Side-chain substitutions in an antibody Fv against nitrate reductase

The target is the FAD-binding FR-type domain of nitrate reductase [NADPH] from Aspergillus niger. The site spans several strands, a short stretch of helix and adjoining loops, and it mixes charged, polar and hydrophobic side chains.

Target sequence: KSWTKATLVKRTDVSWDTRIFTFQLQHDKQTLGLPIGQHLMIKVADPTSKEAIIRSYTPISDTNQEGTMDLLVKIYFDTPTVKGGKMTMALEKLALGSEIDCKGPTGRFEYL

Starting Fv: VH: QVQLQESGPGLVKPSQTLSLTCSFSGFSLSTKNMAVGWIRQPSGKGLEWLAYIFYNDVPLYNPSLKSRLTISKDTSKNQVSLKITSVTAADTAVYFCARVKDGVIDYWGQGTLVTVSS VL: DIQMTQSTSSLSASVGDRVTITCRASQRIAGRLAWYQQKPGKAVKLLIYYATNLRSGVPSRFSGSGSGTDYTLTISSLQQEDFATYFCQQIYDLPPTFGQGTKLEIK

The predicted pose of the binder on its target:
């Protein structure tokens, strides 16, 4: 599968360190079609270095949800002495309307 | 140099549709993370965001007004348009066109007054 | 919606004064805040983005600070041209809401 674009359209604070990020997919009828036990790869540019950061996520949205997907993310913040999570800080810094790349479904499908 | 200029009807009767056009120059709405949109300011009141349309055709609307708003762009003319249906006196305001880069409004138009009056 | 409160609607000051204007968000906005200057008959101007970054071309007497829910715009030595209305805006989530404005008037 190839990388496709998704656009950040909403951020919902669940708690001080946890967000639901809602991304609009390229088509309003598009679904993730994500089987149980599989996940998406998410690619985001590091806001400082511009290098790609790639991590896997299992969206919390229904696999049949059309047009958007929701990611539940715990943010590991930078502190004065310790760098936070590379991907999660990049997601926290995204402006509304920013594009990311996603690819999937991927992951280990058990047995059979 | 970046410039944005609003064009609107001045006066609109209640229940009609308000149409606004933003003509801009000095940039193209094809740059990543770029958007153009609309903010309004009723007389003696604060600013209210209405809508953005992004370079990739994704629109974002103020949820409280979404059912009444339509934003569109014409890239070949460097124009963005906003329609507001079923207007009332509460829609009387100065309407600003704005350029957004990475979530921040970095250029504003000078604004155009629209009055809704019977 | 995230509400942005500028508790002072009008502030009187003299040329040369140090002026602070405050803005409070109803929830954490992680520094996703901009400050704007509005003068009658002129286009609104961006001063500060992401709470602390001075826009190119804005005089260095302007600065922004704050975190969490509490943010401040400071003018270190007020000039005649700084009399205007100042708005904060959160750019954290939809709708990107504005404060009510603080009008800075000549004393």
């Amino acid at each position: 599968k190839s990388w496709t674009k998704a656009t950040l359209v909403k951020r919902t604070d669940v708690s001080w360190d946890t967000r639901i990020f809602t991304f609009q997919l390229q088509h309003d009828k598009q679904t993730l079609g994500l089987p149980i036990g599989q996940h998406l790869m998410i690619k985001v540019a590091d806001p400082t270095s511009k290098e790609a950061i790639i991590r896997s996520y299992t969206p919390i949205s229904d696999t049949n949800q059309e047009g958007t997907m929701d990611l539940l993310v715990k943010i590991y913040f930078d502190t004065p002495t310790v760098k936070g999570g590379k991907m999660t800080m990049a997601l926290e810094k995204l402006a509304l309307g920013s594009e990311i790349d996603c690819k999937g479904p991927t992951g280990r499908f058990e047995y059979l | 140099q970046v410039q944005l200029q609003e064009s609107g009807p001045g006066l609109v009767k209640p229940s009609q549709t308000l149409s606004l056009t933003c003509s801009f120059s000095g940039f193209s709405l094809s740059t990543k993370n770029m958007a153009v949109g609309w903010i309004r300011q009723p007389s003696g009141k604060g600013l209210e965001w209405l809508a953005y349309i992004f370079y990739n055709d994704v629109p974002l609307y103020n949820p409280s007004l979404k059912s009444r708003l339509t934003i569109s762009k014409d890239t070949s003319k460097n124009q963005v348009s906003l329609k507001i249906t079923s207007v009332t006196a509460a829609d009387t305001a100065v309407y600003f066109c704005a350029r957004v880069k990475d979530g921040v409004i970095d250029y504003w138009g000078q604004g155009t007054l629209v009055t809704v009056s019977s | 919606d995230i509400q942005m409160t500028q508790s002072t609607s009008s502030l009187s000051a003299s040329v040369g004064d140090r002026v602070t204007i405050t803005c409070r968000a109803s929830q954490r906005i992680a520094g996703r805040l901009a400050w704007y200057q509005q003068k009658p008959g002129k286009a609104v101007k961006l001063l500060i983005y992401y709470a602390t970054n001075l826009r190119s071309g804005v005089p260095s007497r302007f600065s922004g600070s704050g975190s969490g829910t509490d943010y401040t715009l400071t003018i270190s030595s007020l000039q005649q041209e700084d009399f205007a209305t100042y708005f904060c805006q959160q750019i954290y989530d939809l709708p990107p809401t504005f404060g009510q404005g603080t009008k800075l008037e000549i004393k």

The structures and binding effects described here all come from computation, and none is an experimental measurement. Residues are numbered sequentially along each chain, not by an antibody numbering scheme, and binder residues carry the prefix VH or VL. Each variant is compared with the reference, the best design up to that point, which at first is the starting Fv.

1. In CDR-L3, VL D93 forms a salt bridge with target K10, lies against target R11 and hydrogen bonds to its backbone. What does VL D93->S do? Predicted binding is essentially unchanged, and the aspartate stays. Serine only grazes target K10, R11 and L96, while VL R28 no longer sits near the like charge of target R19. That relief may offset the loss, or the salt bridge may be worth little to begin with.

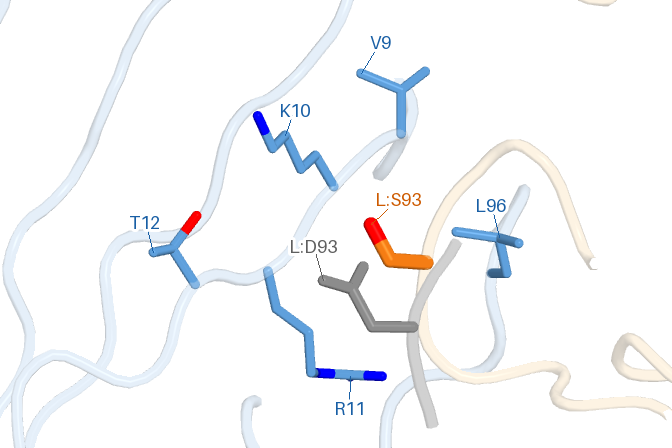
VL D93->S, with the old side chain in gray, the new one in orange, and target residues including K10, R11 and L96 in blue. Only one of the repeated predictions is pictured each time, with dashes for its possible hydrogen bonds; the discussion ignores those that don't recur across predictions.

2. Its neighbor VL Y92 rests on target R11, makes a backbone hydrogen bond to it, and also hydrogen bonds to target D13 and R19. How does VL Y92->A fare? Predicted affinity falls, so tyrosine is kept. The variant cannot be placed reliably on the target, which leaves its contacts unknown, but a methyl group probably cannot replace the broad surface of the ring.

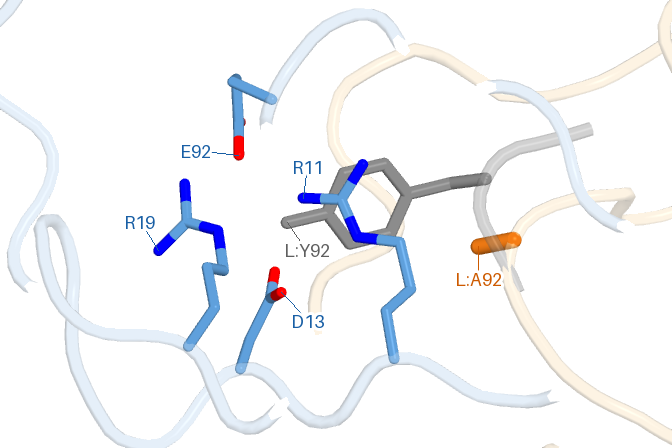
VL Y92->A, shown with target R11, D13, R19 and E92.

3. In CDR-L1, VL R32 meets the target helix, hydrogen bonding to the backbone of E92 and K93 and leaning on K93. What follows from VL R32->H? Predicted affinity rises sharply, and this variant becomes the reference. Histidine keeps the bond to the target E92 backbone and the packing against K93, and VL A30 now settles against target E92. A compact, largely neutral ring may fit here better than a long cation beside a lysine.

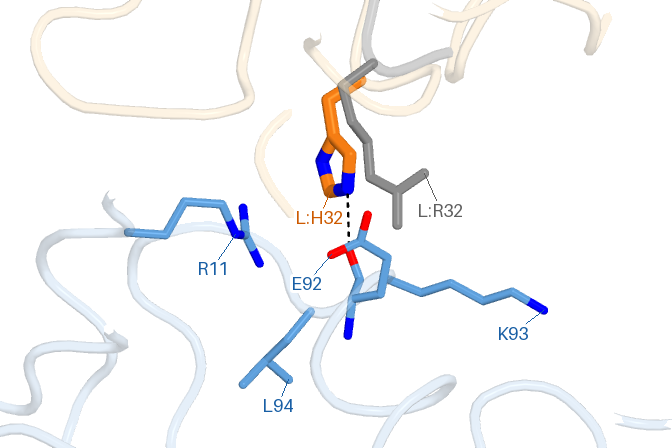
VL R32->H beside target R11, E92, K93 and L94.

4. VL P96, in CDR-L3, has no lasting contact with the target. Does VL P96->L make a difference? Predicted binding is improved, and leucine is carried forward. It only brushes target L96, but VL L94 now packs against that residue, while VH N56 loses its packing with target E99. The gain may be indirect, with leucine helping to arrange the loop around a hydrophobic spot.

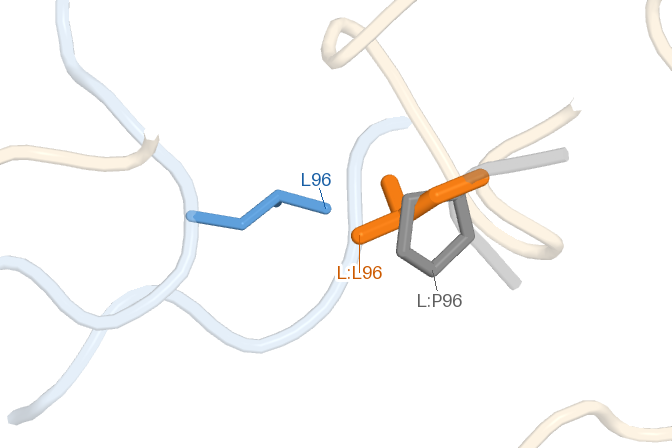
VL P96->L and the target's L96.

5. VL Q27, in CDR-L1, hydrogen bonds to target D13. What happens with VL Q27->I? Predicted affinity holds about level, and the reference stands. Isoleucine makes a nonpolar contact with target D13, and the bond from VL Y92 to that aspartate also disappears. Hydrogen bonds to target D13 seem dispensable, perhaps because water can serve it as well.

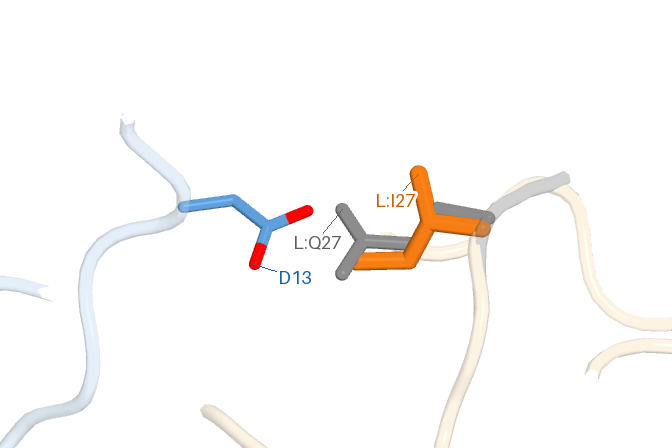
VL Q27->I next to target D13.

6. VL L96 makes only glancing contact with target L96. What is the effect of VL L96->S? Predicted binding is reduced, so leucine remains. Serine has no persistent contact with the target. A small polar side chain probably fails to supply the hydrophobic bulk that supports this part of the interface.

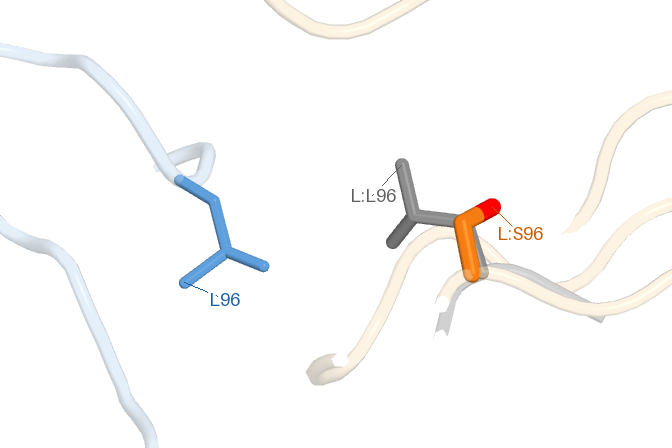
VL L96->S near the target's L96.

7. In CDR-H1, VH N33 just reaches target S98. How does the design respond to VH N33->K? There is no appreciable change in predicted binding, and the substitution is dropped. Lysine finds no stable partner on the target, which suggests that neither side chain contributes much here.

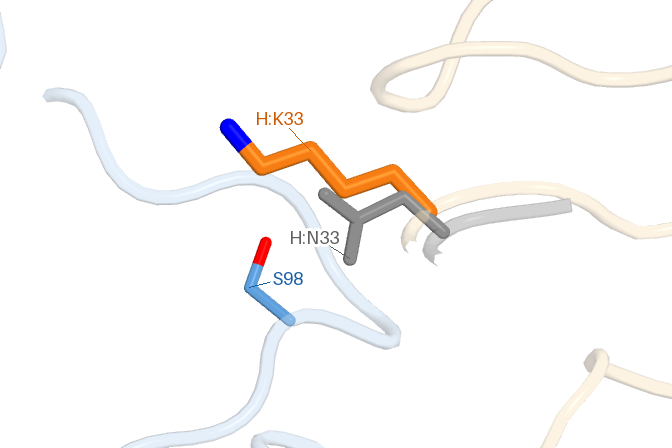
VH N33->K with target S98.

8. VH F54, in CDR-H2, lies against target G97. What comes of adding a hydroxyl through VH F54->Y? Predicted affinity stays about the same, and phenylalanine is retained. Tyrosine still covers target G97 and adds a hydrogen bond to the backbone of target L96, while VL R28 comes near target R19 again. The new bond may merely repay the cost of stripping water from the hydroxyl, or be offset by that repulsion.

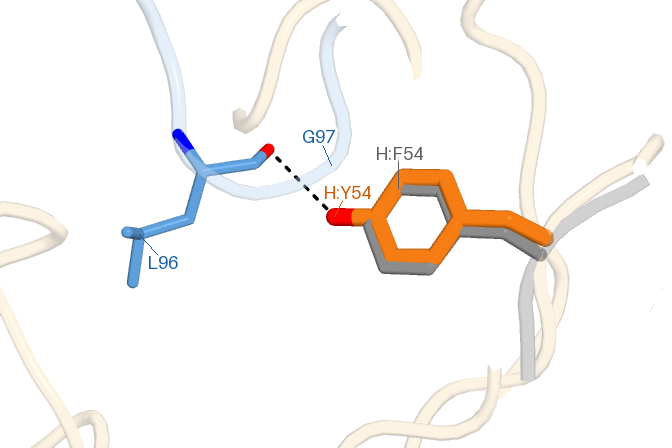
VH F54->Y alongside target L96 and G97.

9. In the current reference, VL Y92 has its packing and backbone bond with target R11, plus hydrogen bonds to target D13, R19 and E92. How does VL Y92->E do among these mixed charges? Predicted affinity falls steeply, and the variant is set aside. Glutamate preserves the contacts with target R11, but loses the other hydrogen bonds and lies near the acidic target D13 and E92. Repulsion probably compounds the loss of the ring.

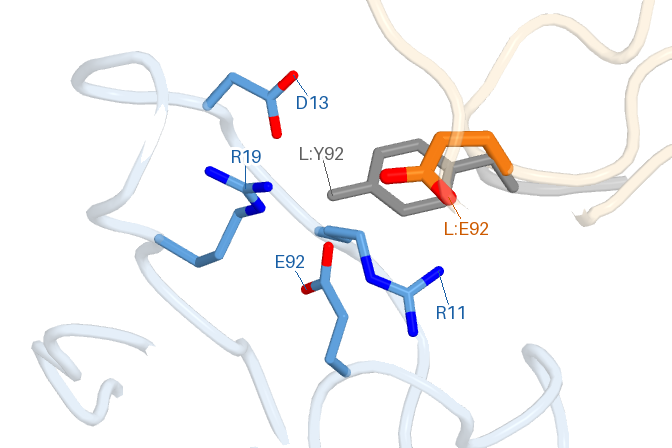
VL Y92->E among target R11, D13, R19 and E92.

10. VH N56, in CDR-H2, hydrogen bonds to target T7 and E99. What does VH N56->R bring? Predicted binding is effectively unchanged, so asparagine stays. Arginine trades those bonds for a salt bridge with target E99. VH K32 gains contact with target E99, and VH N33 with target S98 and the E99 backbone, while VL Q27 loses its bond to target D13. The gains and losses appear to cancel.

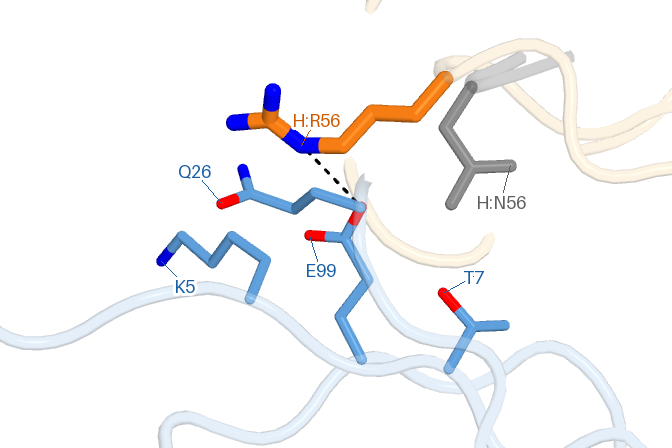
VH N56->R with target K5, T7, Q26 and E99.

11. VL Y92 sits against target R11 and bonds to it and to target D13, R19 and E92. What about a shorter acid, VL Y92->D? Predicted binding is greatly reduced, and tyrosine remains. Aspartate keeps the contacts with target R11 and even adds a salt bridge to it, but lies close to target D13, and VL D93 loses its salt bridge with target K10. The new ion pair apparently cannot make up for a missing ring and a nearby like charge.

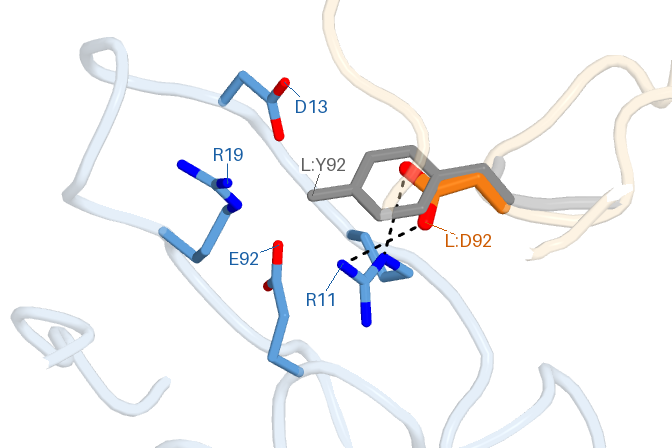
VL Y92->D, drawn with target R11, D13, R19 and E92.

12. The ring of VH F54 covers target G97. How does a flexible side chain compare, in VH F54->M? The variant is about even with the reference in predicted affinity and does not replace it. Methionine lies against the same glycine, so a sizable nonpolar surface seems sufficient, whether aromatic or not.

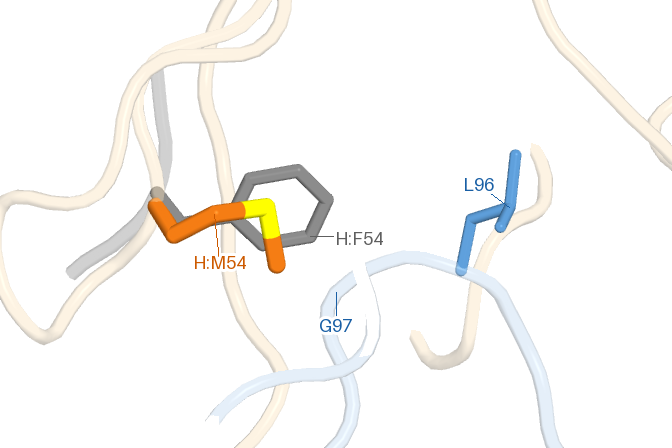
VH F54->M beside target L96 and G97.

13. VL L96 lightly contacts target L96. Where does VL L96->N, a polar residue of similar size, lead? Predicted affinity falls, and leucine is kept. Asparagine makes the same faint contact, so target contacts do not explain the difference. Together with the serine result, this suggests that nonpolar character matters here.

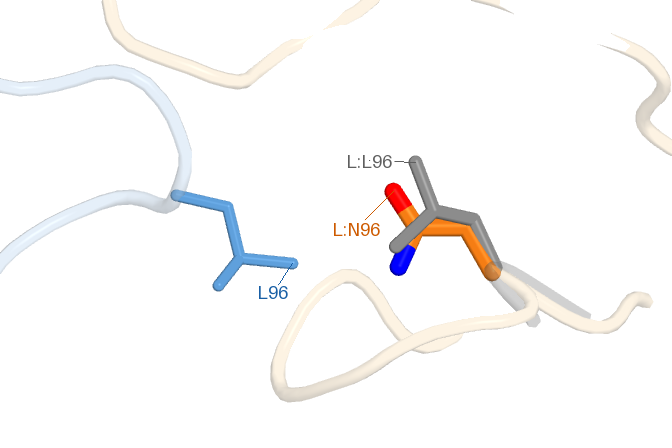
VL L96->N, shown with the target's L96.

14. VL H32 bonds to the backbone of target E92 and rests against target K93. What is the result of VL H32->E? A large fall in predicted affinity leaves histidine in place. Glutamate forms a salt bridge with target R11 but gives up the helix contacts. A likely reason is that a carboxylate, unlike histidine or arginine, cannot donate a hydrogen bond to a backbone carbonyl.

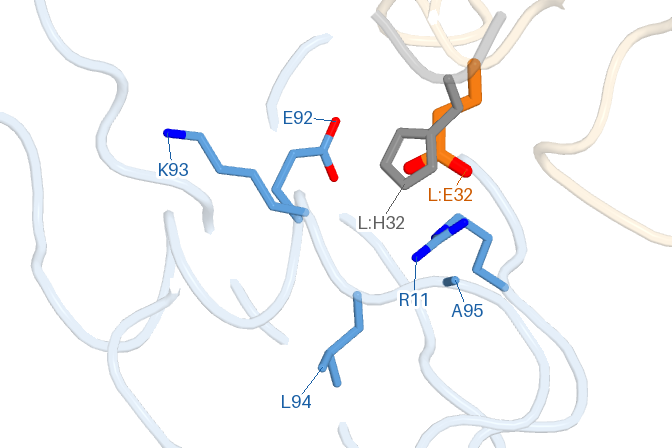
VL H32->E with target R11, E92, K93, L94 and A95.

15. VL Y92 combines its contacts at target R11 with hydrogen bonds to target D13, R19 and E92. What happens when VL Y92->F removes only the hydroxyl? Predicted binding is about unchanged, and the reference keeps tyrosine. Phenylalanine retains the backbone bond to target R11 and packs against R11 and D13. VL R28 gains packing and a salt bridge with target D13, while VL Q27 loses its bond there and VL A30 leaves target E92. The ring appears to matter more than the hydroxyl, though these shifts may compensate.

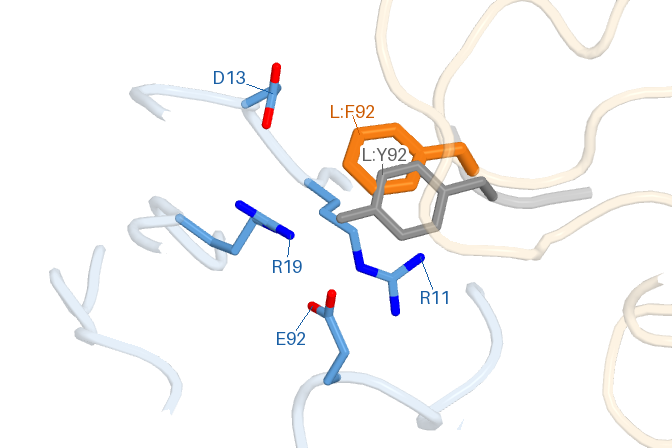
VL Y92->F near target R11, D13, R19 and E92.

16. VH F54 has target G97 as its packing partner. How does VH F54->S turn out? Predicted binding is strongly reduced, so phenylalanine stays. Serine makes no sustained target contact, and VH V58 parts from target Q24, although VH N56 and VH L60 gain packing with target E99 and L96, respectively. Glycine leaves the backbone open to a large side chain, and serine is probably too short to cover it.

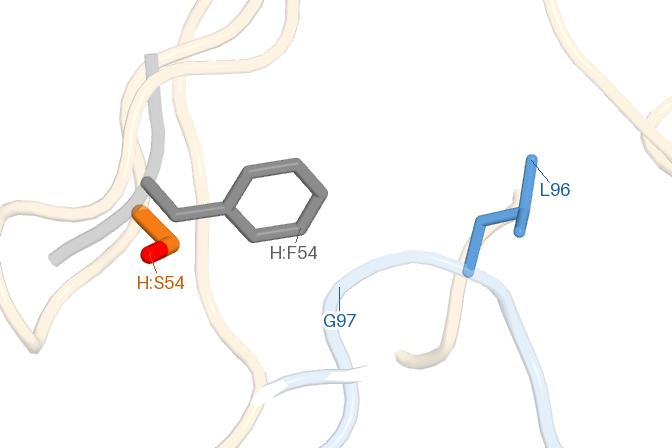
VH F54->S, drawn with target L96 and G97.

17. In CDR-L3, VL L94 packs against target L96. Does moving the side-chain branch, with VL L94->I, matter? Predicted affinity rises, making this variant the reference. Isoleucine skims target V9, K10 and L96, while VH L60 gains packing with target L96 and VH N56 with target E99. VL Q27 loses its bond to target D13, and VL R28 approaches target R19. A better overall fit is plausible, but these mixed changes offer no clear explanation.

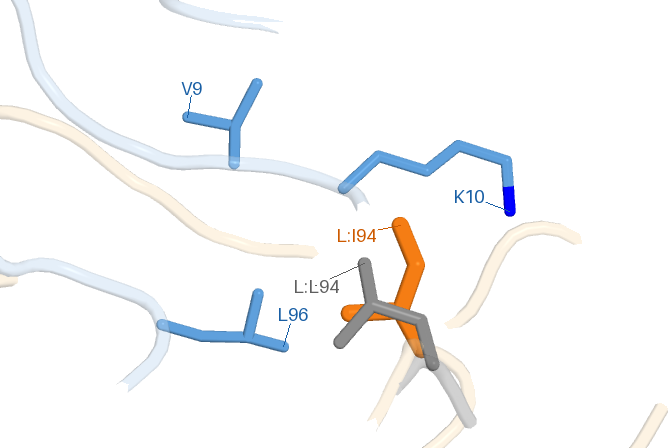
VL L94->I beside target V9, K10 and L96.

The best design overall carries VL R32->H, VL P96->L and VL L94->I, with VH unaltered. Its predicted binding is greatly improved over the start, and its interface is modelled with confidence.

Final Fv: VH: QVQLQESGPGLVKPSQTLSLTCSFSGFSLSTKNMAVGWIRQPSGKGLEWLAYIFYNDVPLYNPSLKSRLTISKDTSKNQVSLKITSVTAADTAVYFCARVKDGVIDYWGQGTLVTVSS VL: DIQMTQSTSSLSASVGDRVTITCRASQRIAGHLAWYQQKPGKAVKLLIYYATNLRSGVPSRFSGSGSGTDYTLTISSLQQEDFATYFCQQIYDIPLTFGQGTKLEIK

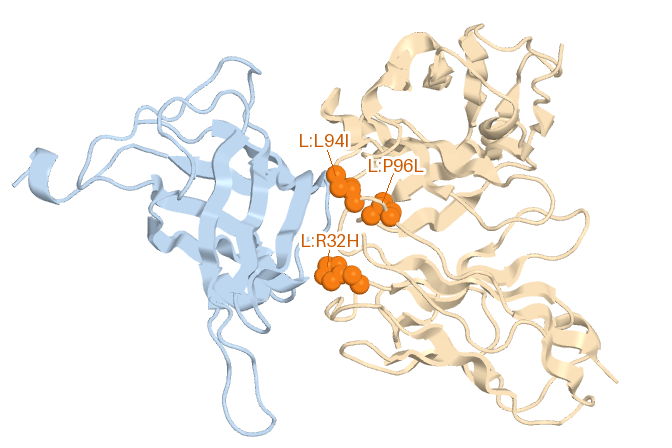
The whole final complex, with the target in pale blue, the binder in pale orange and the side chains that differ from the start as orange spheres.

Against this target, the predictions favor an interface carried by VL 92, VL 32 and VH 54. VL 92 calls for an aromatic ring against target R11, either tyrosine or phenylalanine. At VL 32, histidine is the best of the residues tried, bonding to the backbone of target E92 and lying against K93. VH 54 needs enough bulk to cover target G97, which phenylalanine, tyrosine and methionine all provide. Near target L96, the predictions prefer isoleucine at VL 94 and leucine at VL 96, even though their direct contacts are light.

The choices to avoid are acids at VL 92 or VL 32, a return to arginine at VL 32, small side chains at VL 92 or VH 54, and proline or small polar residues at VL 96. VL 27, VL 93, VH 33 and VH 56 each tolerate the substitution tried. An added salt bridge or hydrogen bond is no guarantee of higher predicted affinity at this site, where shape and well-placed nonpolar surface appear to count for more.